Researcher: The target is a SUKH-3 domain-containing protein from Streptomyces.

Target sequence: MDFTSGLTPTTMAALRLAGWFPGRCVDVSSDVQSLEGQGYVPSPVTTDFLASFRGLKIGPAREDGPNFINGEPFFVDAVGVGGRHQDEASVIGSVIGGSWFPVGWWLSYSHVFMRQDGAVAAYANGLIWSLGSTPGEGLDLMVSADRPLICVHAPNGMKPWPK

Starting antibody Fv, numbered sequentially along each chain: VH: QVQLKESGPGLVAPSQSLSITCTVSGFSLAKYDVSWIRQPPGKGLEWLGVIFGQGFTFYNSAFLSRLSISKDNSKSQVFLKMNSLQTDDTAIYYCVRRLGSYSNVWGAGTTVTVSS VL: DVLMTQTPLSLPVSLGDQASISCRSSQSPSSEIAEYLLEWYLQKPGQSPQLLIYKGSKRFSGVPDRFSGSGSGTDFTLKINRVEAEDLGLYYCFQKFQGNSTFGGGTKLEIK

Here is the predicted structure of the unmutated complex.
Amino acid sequence: MDFTSGLTPTTMAALRLAGWFPGRCVDVSSDVQSLEGQGYVPSPVTTDFLASFRGLKIGPAREDGPNFINGEPFFVDAVGVGGRHQDEASVIGSVIGGSWFPVGWWLSYSHVFMRQDGAVAAYANGLIWSLGSTPGEGLDLMVSADRPLICVHAPNGMKPWPK
Amino acid sequence: QVQLKESGPGLVAPSQSLSITCTVSGFSLAKYDVSWIRQPPGKGLEWLGVIFGQGFTFYNSAFLSRLSISKDNSKSQVFLKMNSLQTDDTAIYYCVRRLGSYSNVWGAGTTVTVSS
Amino acid sequence: DVLMTQTPLSLPVSLGDQASISCRSSQSPSSEIAEYLLEWYLQKPGQSPQLLIYKGSKRFSGVPDRFSGSGSGTDFTLKINRVEAEDLGLYYCFQKFQGNSTFGGGTKLEIK
Repeated sequence: MDFTSGLTPTTMAALRLAGWFPGRCVDVSSDVQSLEGQGYVPSPVTTDFLASFRGLKIGPAREDGPNFINGEPFFVDAVGVGGRHQDEASVIGSVIGGSWFPVGWWLSYSHVFMRQDGAVAAYANGLIWSLGSTPGEGLDLMVSADRPLICVHAPNGMKPWPK
Repeated sequence: QVQLKESGPGLVAPSQSLSITCTVSGFSLAKYDVSWIRQPPGKGLEWLGVIFGQGFTFYNSAFLSRLSISKDNSKSQVFLKMNSLQTDDTAIYYCVRRLGSYSNVWGAGTTVTVSS
Repeated sequence: DVLMTQTPLSLPVSLGDQASISCRSSQSPSSEIAEYLLEWYLQKPGQSPQLLIYKGSKRFSGVPDRFSGSGSGTDFTLKINRVEAEDLGLYYCFQKFQGNSTFGGGTKLEIK
């Protein structure tokens, strides 16, 4: 899959700075097999995403973003996130549907998951943020902070934030 | 220029509540995160919690039952409230602005003494 | 909870010596992200703490190049090449992990 179609120039620059190049394809078969053994359900989208970006530290373009502080890169590390967080993927699925596969770390406290269709969400301490309906939208947000974070689930009776 | 200033009660009796106000200038609370950190006399630094620009909070689990952090973006103020004080809550209390993943601007701190 | 253990607790030196301070966490999320979560602070007598190192090895603006940070996983080190009088004080490591944040117990760098 071509995940770079429609990305902003800023995100493309961040990908190349992180070590991405056209045609990059890392063998992720052992990672995917390990995560399947832990109960995650891979898809062509999630597998191809990891093959393109595994091991990269992508962005941010600037630490002081226009909508929020985005001072940490997105670390593509499915095994590191997935090893202890299947319950988080299950919670995301119960709230916004679908089967969610781990893809990495973003911000010091959040785990990033990708749905079978490429939607991207972050989980932290019971909160769930929607990062995009496609992998490219998620990458643009994490690199540029070009729109507000959207909280779709908050525990303990808190309303989703932002609404 | 960026500044943070803590204002607290100084002396508080045991079992009472602590309220400290951090007044900030030179930056937006709607965008930047603010942490609370304390230092008991002769001891090390202790992280209490953080309020993000978006308004979410995380707390040190040891304080979760008696600590709350809130803010008023329009007044440029962050609030720390701690219930059920004991003498070992005596400390210098700092509010600290974070830039990305690191704390880069510290207030001067305010001393709170918990004594009968 | 994550515990950050600093050693030594007191480090007496002569000016010009190399100093090394260790910090070990009780847990590690992964070796690749652990260093991005680690910071080092110096608190000089009578002052608020000041940032020295962030993201494990990046010197903050104005920090002399005699300071260096390294490590990954659970083990991190701050080194001072040729200690100067202005370097004396309390050193703290700090790590964020999944909503928890923890300072090490501190290391006092002092003259022999």

Modeller: All structures and binding effects here come from computation rather than measurement.

Researcher: What does heavy-chain Q to P at position 54, in CDR-H2, do?

Modeller: It ranks better and becomes the template. Glutamine only grazes the target's F68, L149 and W161, whereas proline packs against W161. Its nonpolar ring probably suits the flat tryptophan surface.

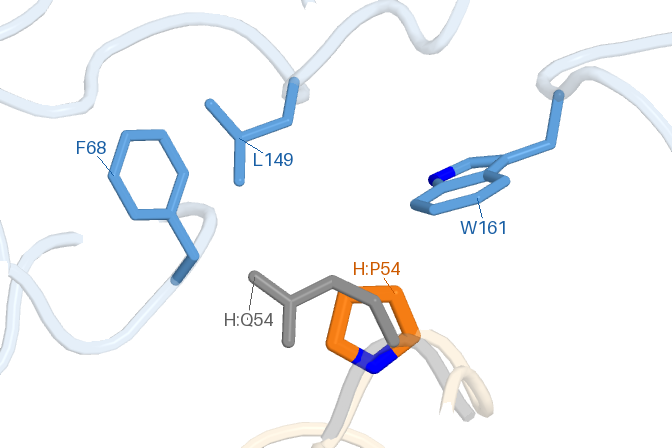
Heavy-chain Q to P at position 54, with the old side chain gray, the new one orange and target F68, L149 and W161 blue. Here and below, any dashes link polar atoms that lie close in one sampled model; the text follows the consensus of the predictions, so the two can differ.

Researcher: And heavy-chain K to D at position 31, in CDR-H1?

Modeller: That ranks far worse, so the template keeps lysine, which forms a salt bridge with target D64 and rests against I69. Aspartate would put like charges together, a plausible cause, though the variant has no reliable pose to inspect.

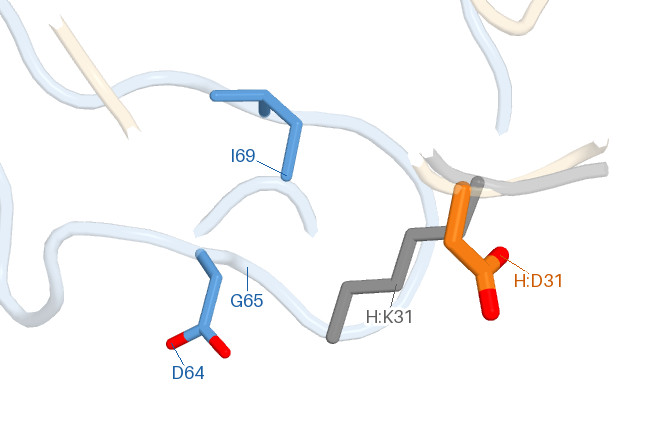
Heavy-chain K to D at position 31, overlaid on the earlier pose, with target D64, G65 and I69.

Researcher: What about light-chain S to K at position 30, in CDR-L1?

Modeller: It is a much poorer predicted binder and is dropped. Serine only brushes target D77 in this template, and the lysine variant cannot be placed with confidence. The contacts leave the loss unexplained.

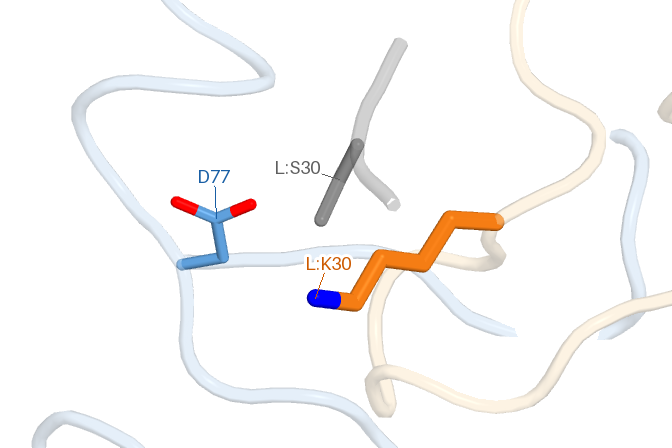
Light-chain S to K at position 30, overlaid on the earlier pose, with target D77.

Researcher: How does heavy-chain P to F at position 54 fare?

Modeller: It ranks about the same, and proline stays. Phenylalanine reaches target L127 and W129 as well as W161, but neighboring heavy-chain F56 trades W129 and W161 for P155 and M158. The larger ring seems mainly to redistribute the packing.

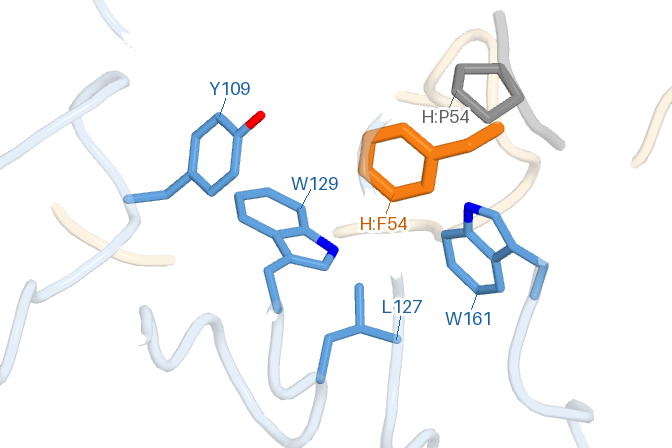
Heavy-chain P to F at position 54, with target Y109, L127, W129 and W161.

Researcher: This round pairs two light-chain mutations in CDR-L3: K to R at position 96 and Q to E at position 98.

Modeller: The pair outperforms the template in silico and is carried forward. Arginine keeps lysine's salt bridge to target E72 and adds a hydrogen bond to S108. Glutamate lies against W105, without glutamine's hydrogen bonds to H85, H111 and the S108 backbone in this pose. This round alone cannot divide the credit.

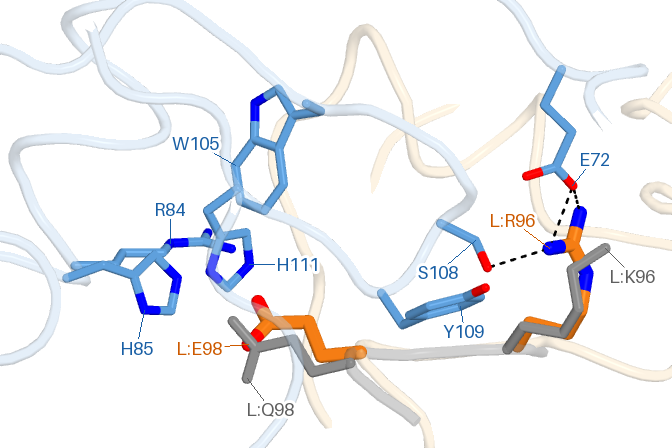
Light-chain K to R at position 96 and Q to E at position 98, with target E72, H85, W105, S108 and H111.

Researcher: What about heavy-chain F to K at position 58, with light-chain E to L at position 32 and K to R at position 55?

Modeller: Together they are predicted to bind more tightly, and all enter the template. Light-chain L32 settles against target G55, K57, F75 and D77, where glutamate only skimmed K57 and F75. Light-chain R55, in CDR-L2, preserves the salt bridge to E63 and the hydrogen bond to the G71 backbone. Heavy-chain K58 gives up phenylalanine's packing on Y109 and N125, just grazing the latter. Leucine's nonpolar fit may help, but no mutation is isolated.

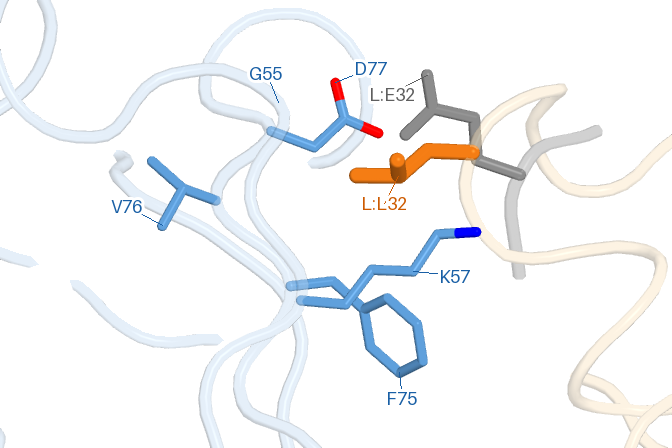
Light-chain E to L at position 32, with target G55, K57, F75, V76 and D77.

Researcher: And heavy-chain G to P at position 53, in CDR-H2?

Modeller: The mutation is computed to be favorable and is kept. Glycine hardly meets target W161, while proline packs against it and may also stiffen the loop. That apparently outweighs losing heavy-chain A30's backbone hydrogen bond to W161 and light-chain E35's salt bridge to K57.

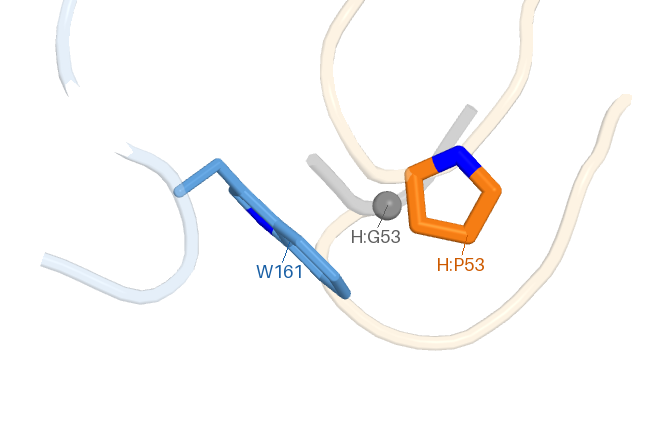
Heavy-chain G to P at position 53, with target W161.

Researcher: What happens with heavy-chain F to L at position 52, in the same loop?

Modeller: It ranks far worse, and phenylalanine stays. Both side chains contact target Y109, but leucine has no aromatic face to offer the tyrosine. Light-chain L32 also loses K57, and light-chain G99 loses its backbone hydrogen bond to S108, suggesting a wider shift in fit.

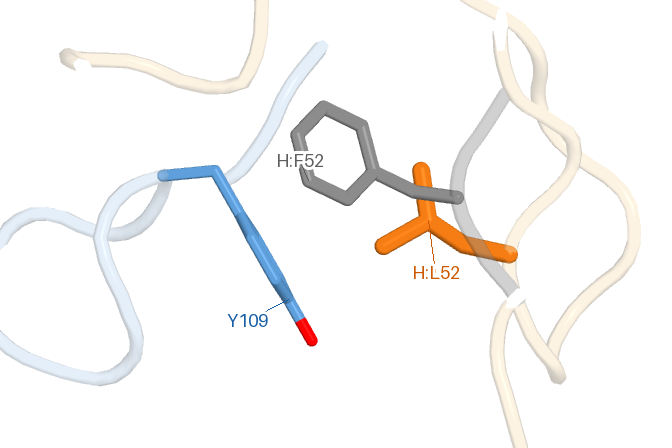
Heavy-chain F to L at position 52, with target Y109.

Researcher: How about heavy-chain A to S at position 30?

Modeller: Predicted binding is essentially unchanged, so alanine remains. Either residue sits at the fringe of target W161, and the added hydroxyl finds no target partner. Heavy-chain K31 slips off I69 at no evident cost.

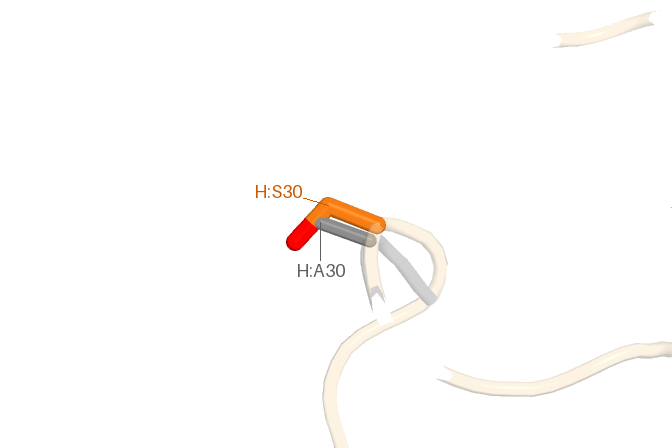
Heavy-chain A to S at position 30, with no target residue near enough to draw.

Researcher: And heavy-chain F to A at position 56, in CDR-H2?

Modeller: It underperforms badly in silico and is discarded. Phenylalanine spans target Y109, A124, N125 and M158, while alanine reaches only N125. Removing the ring probably leaves this largely nonpolar patch uncovered.

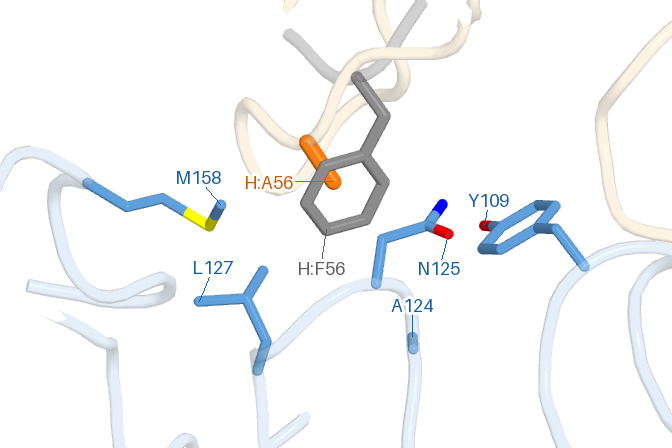
Heavy-chain F to A at position 56, with target Y109, A124, N125, L127 and M158.

Researcher: What does light-chain E to Q at position 98 do by itself?

Modeller: It is predicted to bind more weakly, so glutamate stays. In the current template, glutamate hydrogen-bonds to target H85 and H111, lies against W105 and makes a backbone hydrogen bond with S108. Glutamine keeps all but the backbone bond. As the two are similar in shape, the negative charge may be what suits these histidines. Glutamate thus probably contributed to the earlier paired gain.

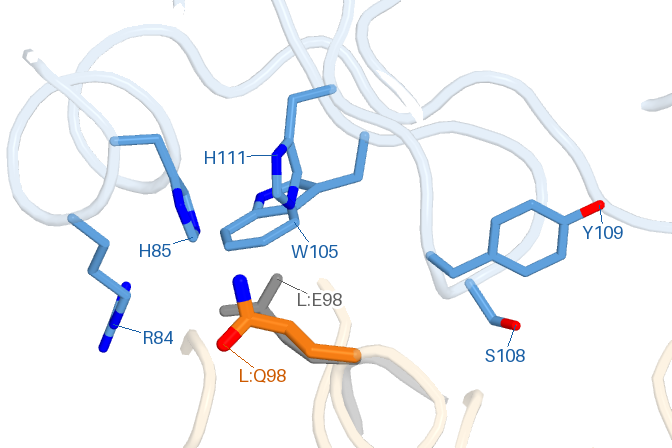
Light-chain E to Q at position 98, with target H85, W105, S108 and H111.

Researcher: What about heavy-chain Y to S at position 102, in CDR-H3?

Modeller: It ranks level with the template, which keeps tyrosine. Serine loses the packing against target E63 but still hydrogen-bonds to it. A hydroxyl seems to be enough here.

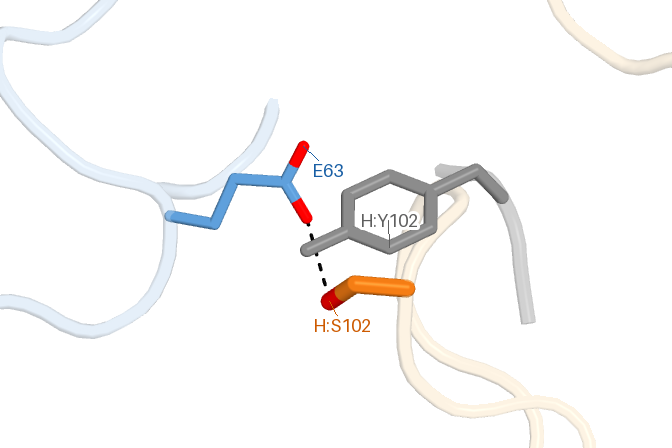
Heavy-chain Y to S at position 102, the old binder overlaid on the new pose, with target E63.

Researcher: This round combines light-chain L to K at position 32, E to Q at position 98 and G to K at position 99.

Modeller: The combination is computed to be strongly unfavorable and is set aside. Light-chain K32 holds target F75 but loses G55 and K57, perhaps repelled by the latter's charge. Light-chain Q98 retains only the W105 contact, and K99 loses glycine's backbone bond to S108. Light-chain F97 also leaves R84 and W105. Glutamine was already unfavorable alone, but the lysines' shares cannot be separated.

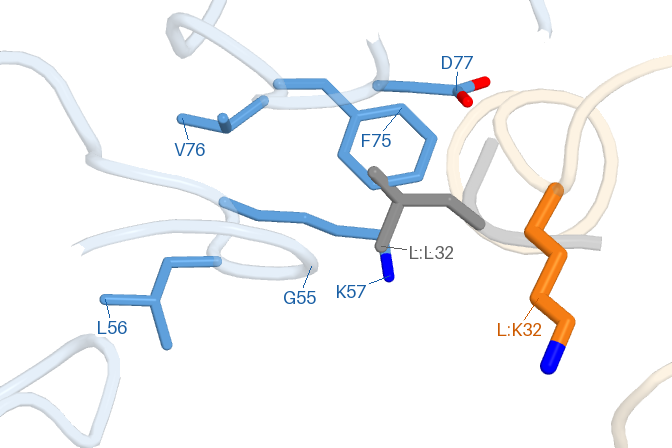
Light-chain L to K at position 32, with target G55, K57, F75 and D77.

Researcher: And heavy-chain P to E at position 54 and F to I at position 56, plus light-chain P to F at position 29?

Modeller: That design is a far poorer predicted binder, so the template stands. Heavy-chain E54 keeps target L127 and W161, adding M158 and a hydrogen bond to N125. Heavy-chain I56 holds N125 and M158 but loses Y109 and A124. Light-chain F29 has no stable contact, where proline's backbone bonded to R84. Losing the ring at heavy-chain 56 would fit the alanine result, though any of these mutations could contribute.

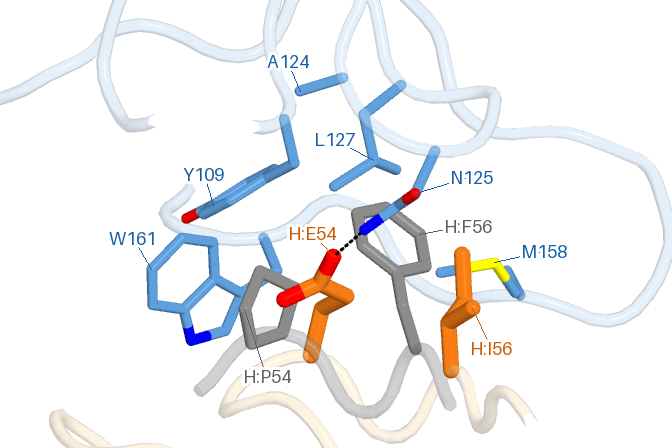
Heavy-chain P to E at position 54 and F to I at position 56, with target Y109, A124, N125, L127, M158 and W161.

Researcher: How does heavy-chain A to T at position 30 compare?

Modeller: It makes no appreciable difference to the ranking and is not adopted. Like alanine and serine, threonine merely skirts target W161, so small side chains appear interchangeable here.

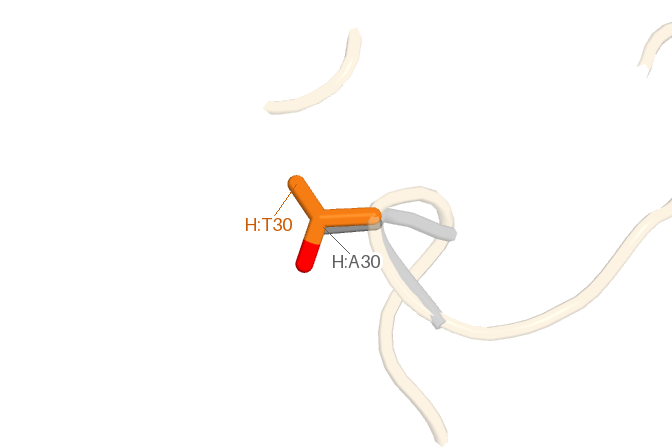
Heavy-chain A to T at position 30, with no target residue near enough to draw.

Researcher: And heavy-chain F to M at position 52?

Modeller: Binding is predicted to be much weaker, and phenylalanine is retained. Methionine still meets target Y109, while light-chain L32 loses G55. Given the leucine result, nonpolar contact alone seems insufficient, and the flat aromatic ring probably matters.

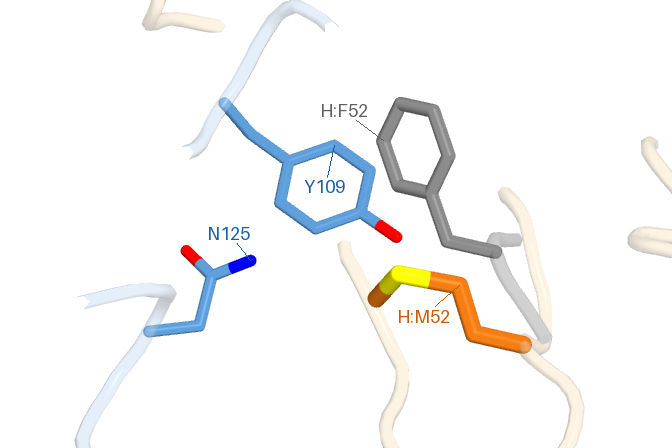
Heavy-chain F to M at position 52, with target Y109 and N125.

Researcher: What about light-chain P to W at position 29 with S to R at position 30?

Modeller: The pair ranks about even with the template and is not kept. Tryptophan packs against target R84, replacing proline's backbone hydrogen bond, while arginine loses the hydrogen bond serine now makes to D77. These effects may cancel. Since arginine is tolerated in this setting, the earlier lysine result is no general rule against positive charge there.

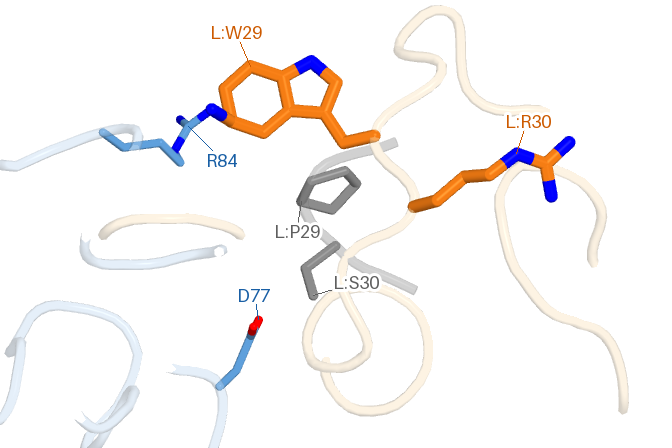
Light-chain P to W at position 29 and S to R at position 30, with target D77 and R84.

Researcher: Which design comes out best overall?

Modeller: The template from round seven, which ranks far better than the start and has a confidently predicted interface. Its new residues are heavy-chain P53, P54 and K58, and light-chain L32, R55, R96 and E98.

Final sequence: VH: QVQLKESGPGLVAPSQSLSITCTVSGFSLAKYDVSWIRQPPGKGLEWLGVIFPPGFTKYNSAFLSRLSISKDNSKSQVFLKMNSLQTDDTAIYYCVRRLGSYSNVWGAGTTVTVSS VL: DVLMTQTPLSLPVSLGDQASISCRSSQSPSSLIAEYLLEWYLQKPGQSPQLLIYRGSKRFSGVPDRFSGSGSGTDFTLKINRVEAEDLGLYYCFQRFEGNSTFGGGTKLEIK

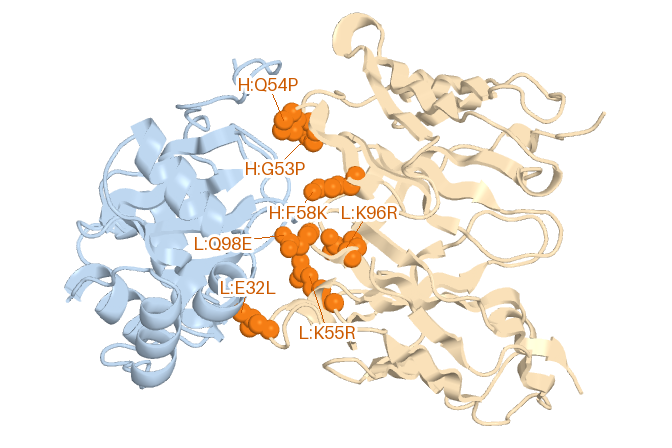
The final complex, with the target pale blue, the binder pale orange and side chains that differ from the start as orange spheres.

Researcher: What does this target want from a binder?

Modeller: The predictions favor aromatic rings at heavy-chain 52 and 56, against target Y109 and the patch around A124 and M158. They favor proline at heavy-chain 53 and proline or phenylalanine at 54, against W161. The preferred charges are lysine at heavy-chain 31, facing D64, and glutamate at light-chain 98, beside H85 and H111. Light-chain L32 against F75 and R96 against E72 also fit, though each arrived with other mutations. Heavy-chain 30 accepts small residues, and heavy-chain 102 accepts serine for tyrosine.

The changes to avoid are removing the ring at heavy-chain 52 or 56, reversing the charge at heavy-chain 31, neutralizing light-chain 98 and, for unclear reasons, placing lysine at light-chain 30.